# Mutating a nanobody against an SMI1/KNR4 family protein

An arginine near the N terminus marks this site on an SMI1/KNR4 family protein from Enterobacterales. Set on a helix among hydrophobic residues, it offers a charged tip for hydrogen bonding and a long stem for packing. All structures and binding outcomes here were predicted, not measured.

Target sequence: MGRIFFVDFYLSNNGGYFSNGAFFYRDKILSRTPDDYSLLEIEGFYFIEGESCFESEYLLSINEVLSRRVRYSQFIKDFAKEHIPFAVDAGDNDYWINTNTGEIKYIRRDLEDQVIEVAPTFYDFCINIEPGRRV

Starting nanobody, numbered sequentially along its chain: QVQLVESGGGLVQAGGSLRLSCAASGSLDYVILMGWYRQAPGKQRELVAAIFLKSIIYYADSVKGRFTLSRDNAKNTVYLQMNSLKPEDTAVYYCNVNAGGSYWGQGTQVTVSS

Computed backbone of the complex, before any changes:
Amino acid sequence: MGRIFFVDFYLSNNGGYFSNGAFFYRDKILSRTPDDYSLLEIEGFYFIEGESCFESEYLLSINEVLSRRVRYSQFIKDFAKEHIPFAVDAGDNDYWINTNTGEIKYIRRDLEDQVIEVAPTFYDFCINIEPGRRV
Amino acid sequence: QVQLVESGGGLVQAGGSLRLSCAASGSLDYVILMGWYRQAPGKQRELVAAIFLKSIIYYADSVKGRFTLSRDNAKNTVYLQMNSLKPEDTAVYYCNVNAGGSYWGQGTQVTVSS
Repeated sequence: MGRIFFVDFYLSNNGGYFSNGAFFYRDKILSRTPDDYSLLEIEGFYFIEGESCFESEYLLSINEVLSRRVRYSQFIKDFAKEHIPFAVDAGDNDYWINTNTGEIKYIRRDLEDQVIEVAPTFYDFCINIEPGRRV
Repeated sequence: QVQLVESGGGLVQAGGSLRLSCAASGSLDYVILMGWYRQAPGKQRELVAAIFLKSIIYYADSVKGRFTLSRDNAKNTVYLQMNSLKPEDTAVYYCNVNAGGSYWGQGTQVTVSS
């Protein structure tokens, strides 16, 4: 369900911004004790090149992000063999999907060797996104 | 750099078959998708079939059951087997590879006569 849903999502919604922000409660998706990553934000989804669709001035294609992220980190270069970046927060931290399992991960740009588990599937990730500011 | 070599297009009678191939050469790292788009005169380019995330195959509704996408990983080649062709399948078919960049073939004409 996770990987197929990811493809269907992108065919319907190829990238885009949350104009008023978005967030989710990671600790509730994973049913775990709160930690420093319990409440995360999303700015938008990277797009896949290939169709004539509207493009964001702020967001890059998945290919461009991959090119930039793998250039400067051997950890990310290896990680990207099994994951692609699909979304970003306002701090330029990326959300990744495992291409084999569909699991969703989060990596801060300043701590690239620390992989944070976010959701078991893209579906679980998407249905828990709340629009707007955190309260 | 990635180069794409397309082959297999042409003229065929309705109900016939064609097989398109797209051989990718060069370094193919970080493959997001490999597949085929098509563009008929006066229409927007549309995705016909693609392999996403190494193994998830998408088909447009208009071609499901008639077209089969396959890949030879050893040759980095994707094939589009097009059966039961209809005049509305007439278009230029473009191979596309998203792998650290977006790469396009030059297109191959498929014409289905009634």

Initially, the nanobody's CDR2 loop covered target Arg3, Ile4, Phe6, Val7 and Leu11. CDR1 lay against target Ile62, Val70, Ala80 and Ile84, while CDR3 hydrogen-bonded to target Glu49 and Asn63. Each step mutated the nanobody, building on the best design so far and being judged against it.

## Step 1: Tyr30Met + Leu53Ile + Tyr58Trp + Gly101Tyr

These mutations across all three loops gave a poorer predicted binder. Binder Tyr30 had rested on target Val70 and Ala80, and Leu53 on target Arg3 and Phe6. Reshaping them may have spoiled that fit, but the variant had no reliable pose to inspect.

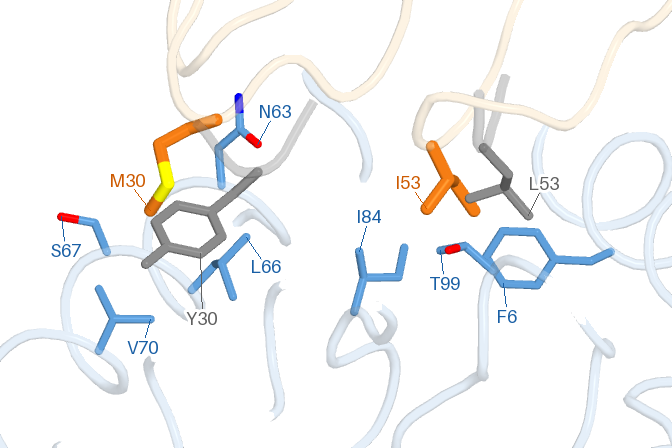
Leu53Ile + Tyr30Met, with old side chains gray, new ones orange, and target residues including Phe6 and Val70 blue. These views use one predicted model apiece and draw its polar contacts as dashes; the text follows the consensus of the predictions, so the two can differ.

## Step 2: Ile56Leu + Tyr58Phe + Asn98Phe + Gly101Ile

Predicted affinity decreased with this set, and the binding mode became uncertain. The CDR2 changes were conservative, but in CDR3 phenylalanine could not reproduce Asn98's hydrogen bonds to target Asn63 and the Glu49 backbone. No single cause was isolated.

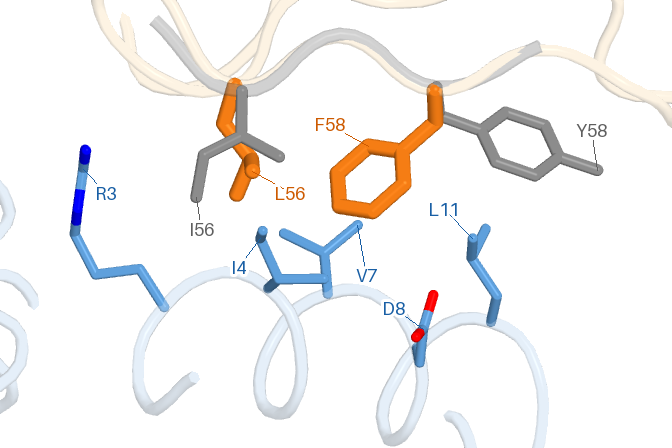
Ile56Leu + Tyr58Phe, overlaid on the earlier pose near target Ile4, Val7 and Leu11.

## Step 3: Asn98Phe + Ser102Asp

This CDR3 pair underperformed in silico and could not be placed with confidence. Binder Ser102 had lain against target Glu49, so aspartate may have brought like charges together. The bulky phenylalanine could equally have been responsible.

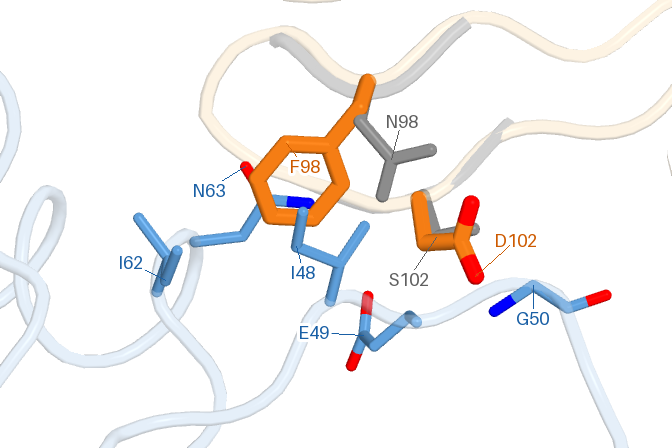
Asn98Phe + Ser102Asp, overlaid on the earlier pose near target Glu49 and Asn63.

## Step 4: Ser55Lys + Tyr58Asp + Ala99Asp + Gly101Asp

With these charges in CDR2 and CDR3, the nanobody was less likely to bind, by the model. Lysine replaced a hydrogen-bond partner of the positive target Arg3, and aspartate replaced a ring covering target Leu11. Both seem chemically mismatched, though no dependable structure showed it.

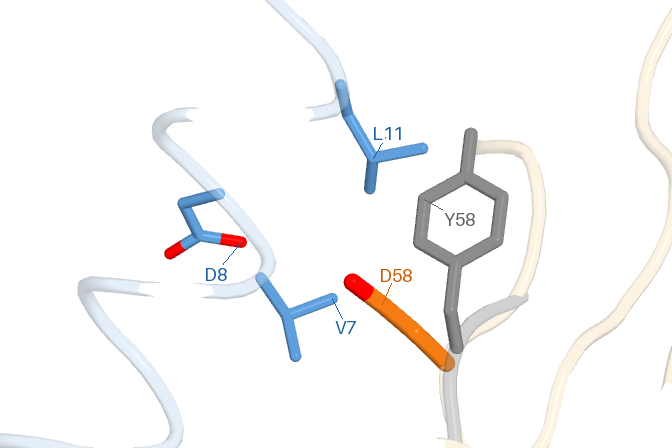
Tyr58Asp, overlaid on the earlier pose near target Val7, Asp8 and Leu11.

## Step 5: Ser55Trp

Ser55Trp was expected to be a weaker binder. The small CDR2 serine had hydrogen-bonded to target Arg3, whereas the variant found no convincing pose. Tryptophan probably sacrificed that bond and crowded the arginine.

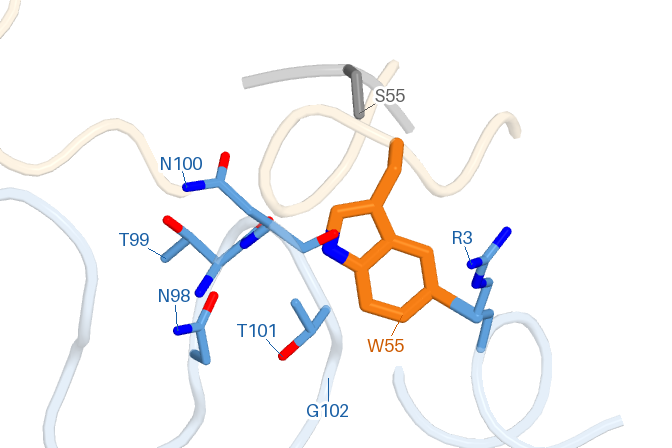
Ser55Trp beside target Arg3, Thr99 and Asn100.

## Step 6: Leu53Thr

Leu53Thr lowered predicted affinity and left the interface unresolved. This CDR2 leucine had nestled against target Arg3 and Phe6, and the shorter, more polar threonine presumably covered their nonpolar surfaces less well.

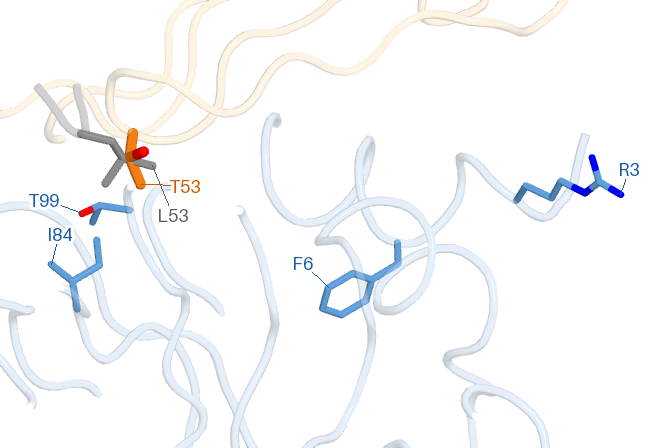
Leu53Thr beside target Arg3, Phe6 and Ile84.

## Step 7: Tyr58Trp + Asn98Tyr + Ala99Asn + Ser102Arg

This combination was a poorer predicted binder. Every side chain grew, including three in CDR3 near target Glu49 and Asn63. Crowding is plausible, but without a trustworthy pose the cause remained open.

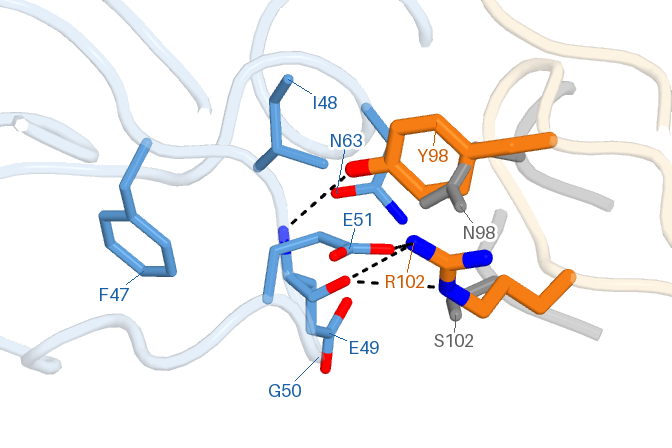
Asn98Tyr + Ser102Arg beside target Glu49, Glu51 and Asn63.

## Step 8: Asn98Leu

Asn98Leu left predicted affinity about unchanged and was not kept. The CDR3 asparagine's hydrogen bonds gave way to glancing contact with target Ile48, Glu49 and Asn63. Binder Ser102 stopped packing against target Glu49, while binder Tyr30 reached target Leu66. Those hydrogen bonds thus appeared dispensable, so their loss alone probably did not explain the earlier results with aromatics here.

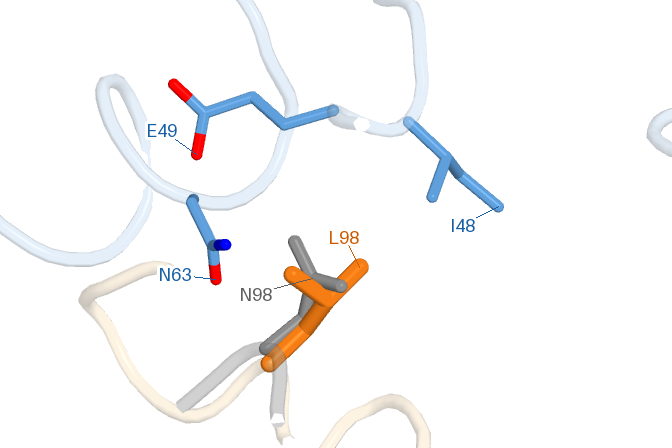
Asn98Leu beside target Ile48, Glu49 and Asn63.

## Step 9: Tyr58Leu + Asn98Phe + Gly100Ser + Gly101Asp

Together these underperformed in silico, with no well-defined complex. CDR2 lost its tyrosine over target Leu11, and CDR3 gained a ring and lost two glycines near target Asn63. Glycine permits unusual backbone angles, so the loop may have been strained.

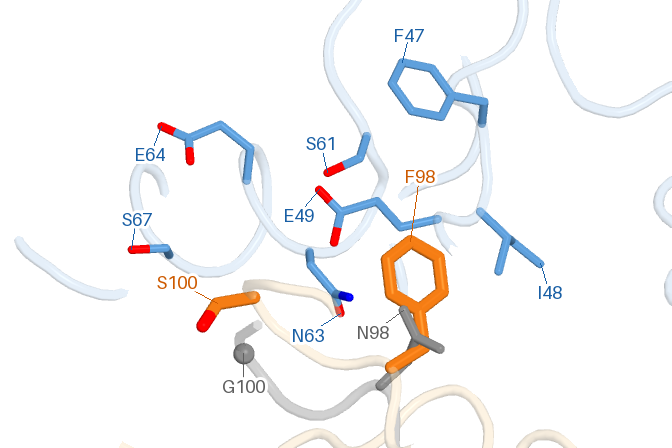
Asn98Phe + Gly100Ser, overlaid on the earlier pose near target Glu49, Asn63 and Ser67.

## Step 10: Tyr30Leu + Leu53Thr + Asn96Ile + Gly101Asn

Predicted affinity fell with this set, and its placement was doubtful. Leu53Thr had already been unfavorable alone. Removing the CDR1 ring from target Val70 and Ala80, or altering CDR3 near target Glu49 and Asn63, may have added to the cost.

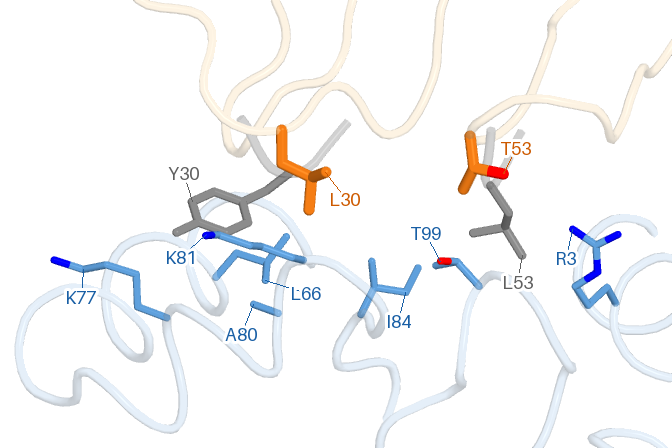
Tyr30Leu + Leu53Thr, overlaid on the earlier pose near target Arg3, Leu66 and Ala80.

## Step 11: Gly100Leu

Gly100Leu was a far better predicted binder and replaced the starting nanobody as the best design so far. The CDR3 glycine had only grazed target Asn63, whereas leucine reached target Leu66 and Val70. The backbone hydrogen bond to target Asn63 shifted from binder Gly101 to Ala99, and framework Tyr37 lost its packing against target Gly50. Burying the hydrophobic face of a helix probably outweighed that loss.

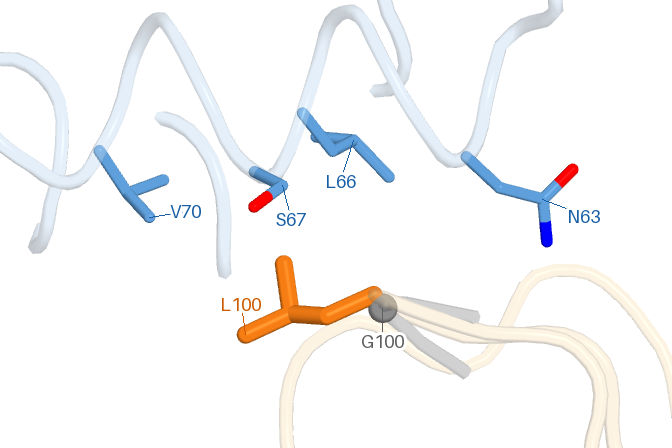
Gly100Leu beside target Asn63, Leu66 and Val70.

## Step 12: Phe52Leu + Ala99Ser

Predicted affinity increased with this pair, and both were carried forward. In CDR2, Leu52 kept phenylalanine's contact with target Val7 but not Leu11. In CDR3, positions 98 and 99 lost their hydrogen bonds to target Asn63.

The gains lay in the framework: Tyr37 returned to target Gly50, while Leu47 met target Leu11 and formed a backbone hydrogen bond to target Glu51. The nanobody may have settled more snugly, though neither mutation can be credited alone.

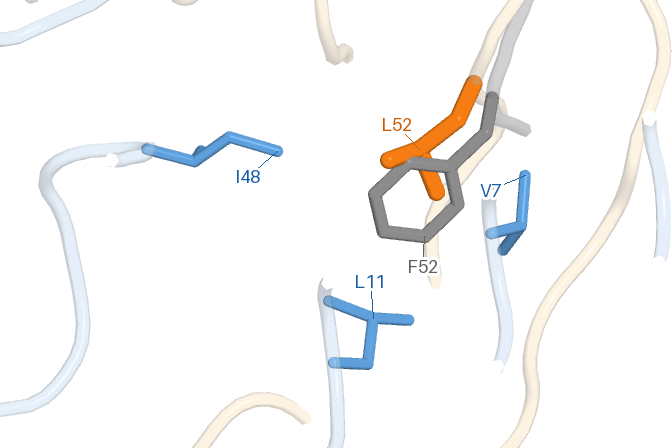
Phe52Leu beside target Val7, Leu11 and Ile48.

## Step 13: Ser99Gln + Leu100Asn

This CDR3 variant was expected to bind more weakly and was dropped. Glutamine, like serine, only brushed target Asn63 and Leu66. Asparagine retained leucine's contacts with target Leu66 and Ser67 but lost Val70, suggesting that nonpolar reach mattered. Elsewhere, binder Asp29 gained contact with target Lys81, and binder Leu53 lost contact with target Ile97.

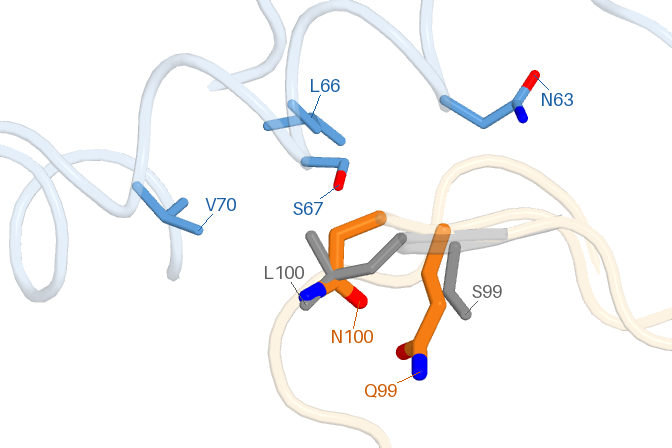
Ser99Gln + Leu100Asn beside target Asn63, Leu66 and Val70.

## Step 14: Asp29Glu + Ile56Val + Tyr58Trp + Ser102Asn

This set outperformed the best design so far in silico, and all four were kept. In CDR2, Trp58 spanned target Val7 as well as Leu11, while Val56 preserved contacts with target Arg3, Ile4 and Val7. In CDR3, Asn102 turned a marginal contact into a hydrogen bond to the target Glu49 backbone. CDR1 position 29 had no steady partner before or after.

The broader ring and the new bond are both plausible contributors. Tyr58Trp had also appeared in two unfavorable sets, a reminder that a combination's result need not apply to each member.

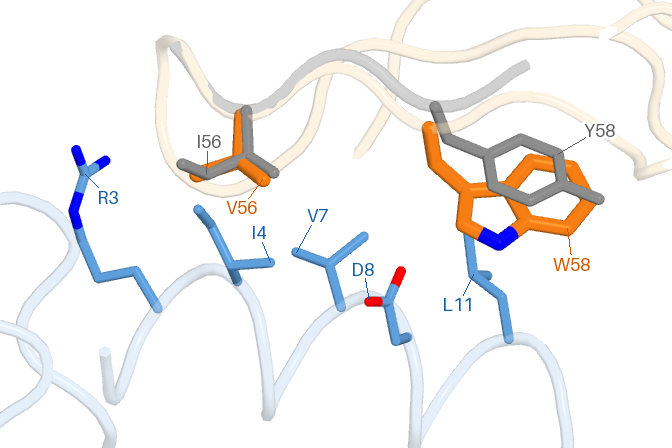
Ile56Val + Tyr58Trp beside target Arg3, Val7 and Leu11.

## Step 15: Leu52Ala + Leu53His

This CDR2 pair made binding far less likely, by the model, and was discarded. Leu52 had by now covered target Val7 and Leu11. Leu53 had touched target Arg3, Phe6, Val7, Ile97 and Thr99, its backbone hydrogen-bonding to the arginine. No credible pose remained, probably because shortening one leucine and making the other polar dismantled a hydrophobic anchor.

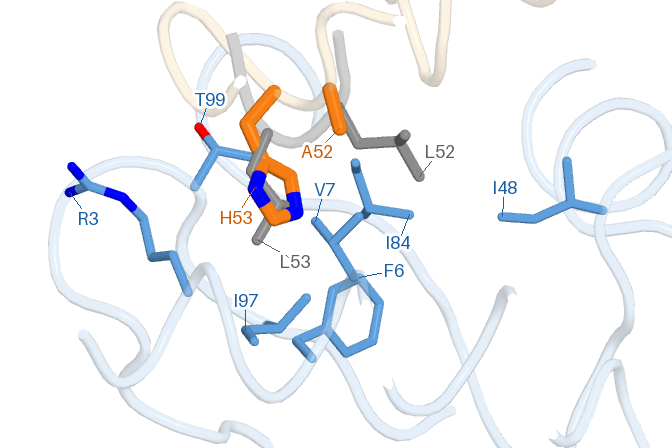
Leu52Ala + Leu53His beside target Arg3, Phe6, Val7 and Ile97.

## Step 16: Val31Tyr + Ile32Val

These CDR1 mutations decreased predicted affinity and were not adopted. Tyrosine, like valine, merely skimmed target Ile84. Binder Ile32 had touched target Ile62, Asn63, Leu66 and Ile84, but the shorter valine held only Ile62. Framework Tyr37, Arg45 and Leu47 also lost contacts with target Gly50 or Glu51. New CDR3 contacts with target Asn63 and Glu49 apparently did not compensate.

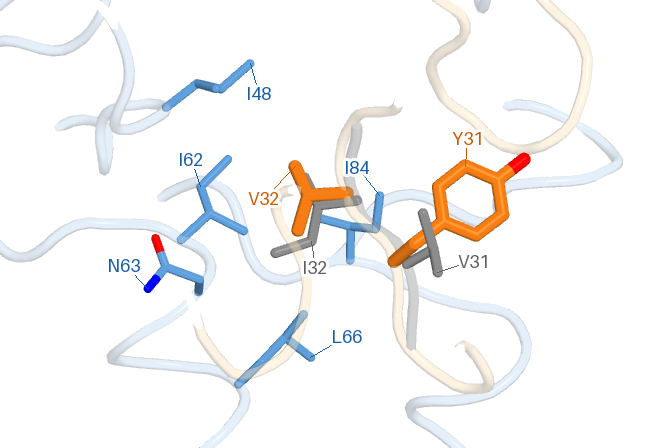
Val31Tyr + Ile32Val beside target Ile62, Leu66 and Ile84.

## What this target wants

The best design overall came from step 14 and was a far better predicted binder than the start, with a confidently modelled interface. It carried Asp29Glu + Phe52Leu + Ile56Val + Tyr58Trp + Ala99Ser + Gly100Leu + Ser102Asn.

Final sequence: QVQLVESGGGLVQAGGSLRLSCAASGSLEYVILMGWYRQAPGKQRELVAAILLKSVIWYADSVKGRFTLSRDNAKNTVYLQMNSLKPEDTAVYYCNVNSLGNYWGQGTQVTVSS

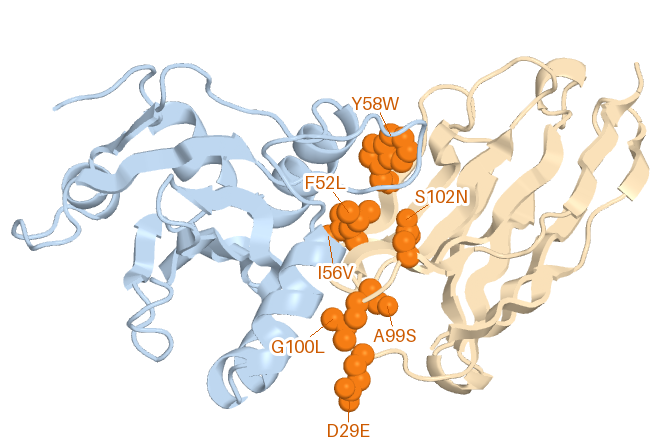
The final complex, with the target pale blue, the binder pale orange and the mutated side chains as orange spheres.

The predictions favor hydrophobic coverage of two target patches. Around target Ile62, Leu66, Val70 and Ala80, they favor binder Tyr30, Ile32 and a leucine at 100, the only gain traced to a single mutation. Along the target's Arg3 helix, they favor aliphatic side chains at binder positions 52, 53 and 56, a broad aromatic at 58, and a small hydrogen-bonding serine at 55. The target's Glu49 to Glu51 loop suits hydrogen bonds from binder Asn102, Arg45 and the Leu47 backbone, with packing from framework Tyr37 and Trp104.

They argue against bulk at binder position 55 and polar residues at 53. More tentatively, since the evidence came from combinations, they also disfavor shortening Ile32, aromatics at 98, a polar residue at 100, and added acidic side chains in CDR3.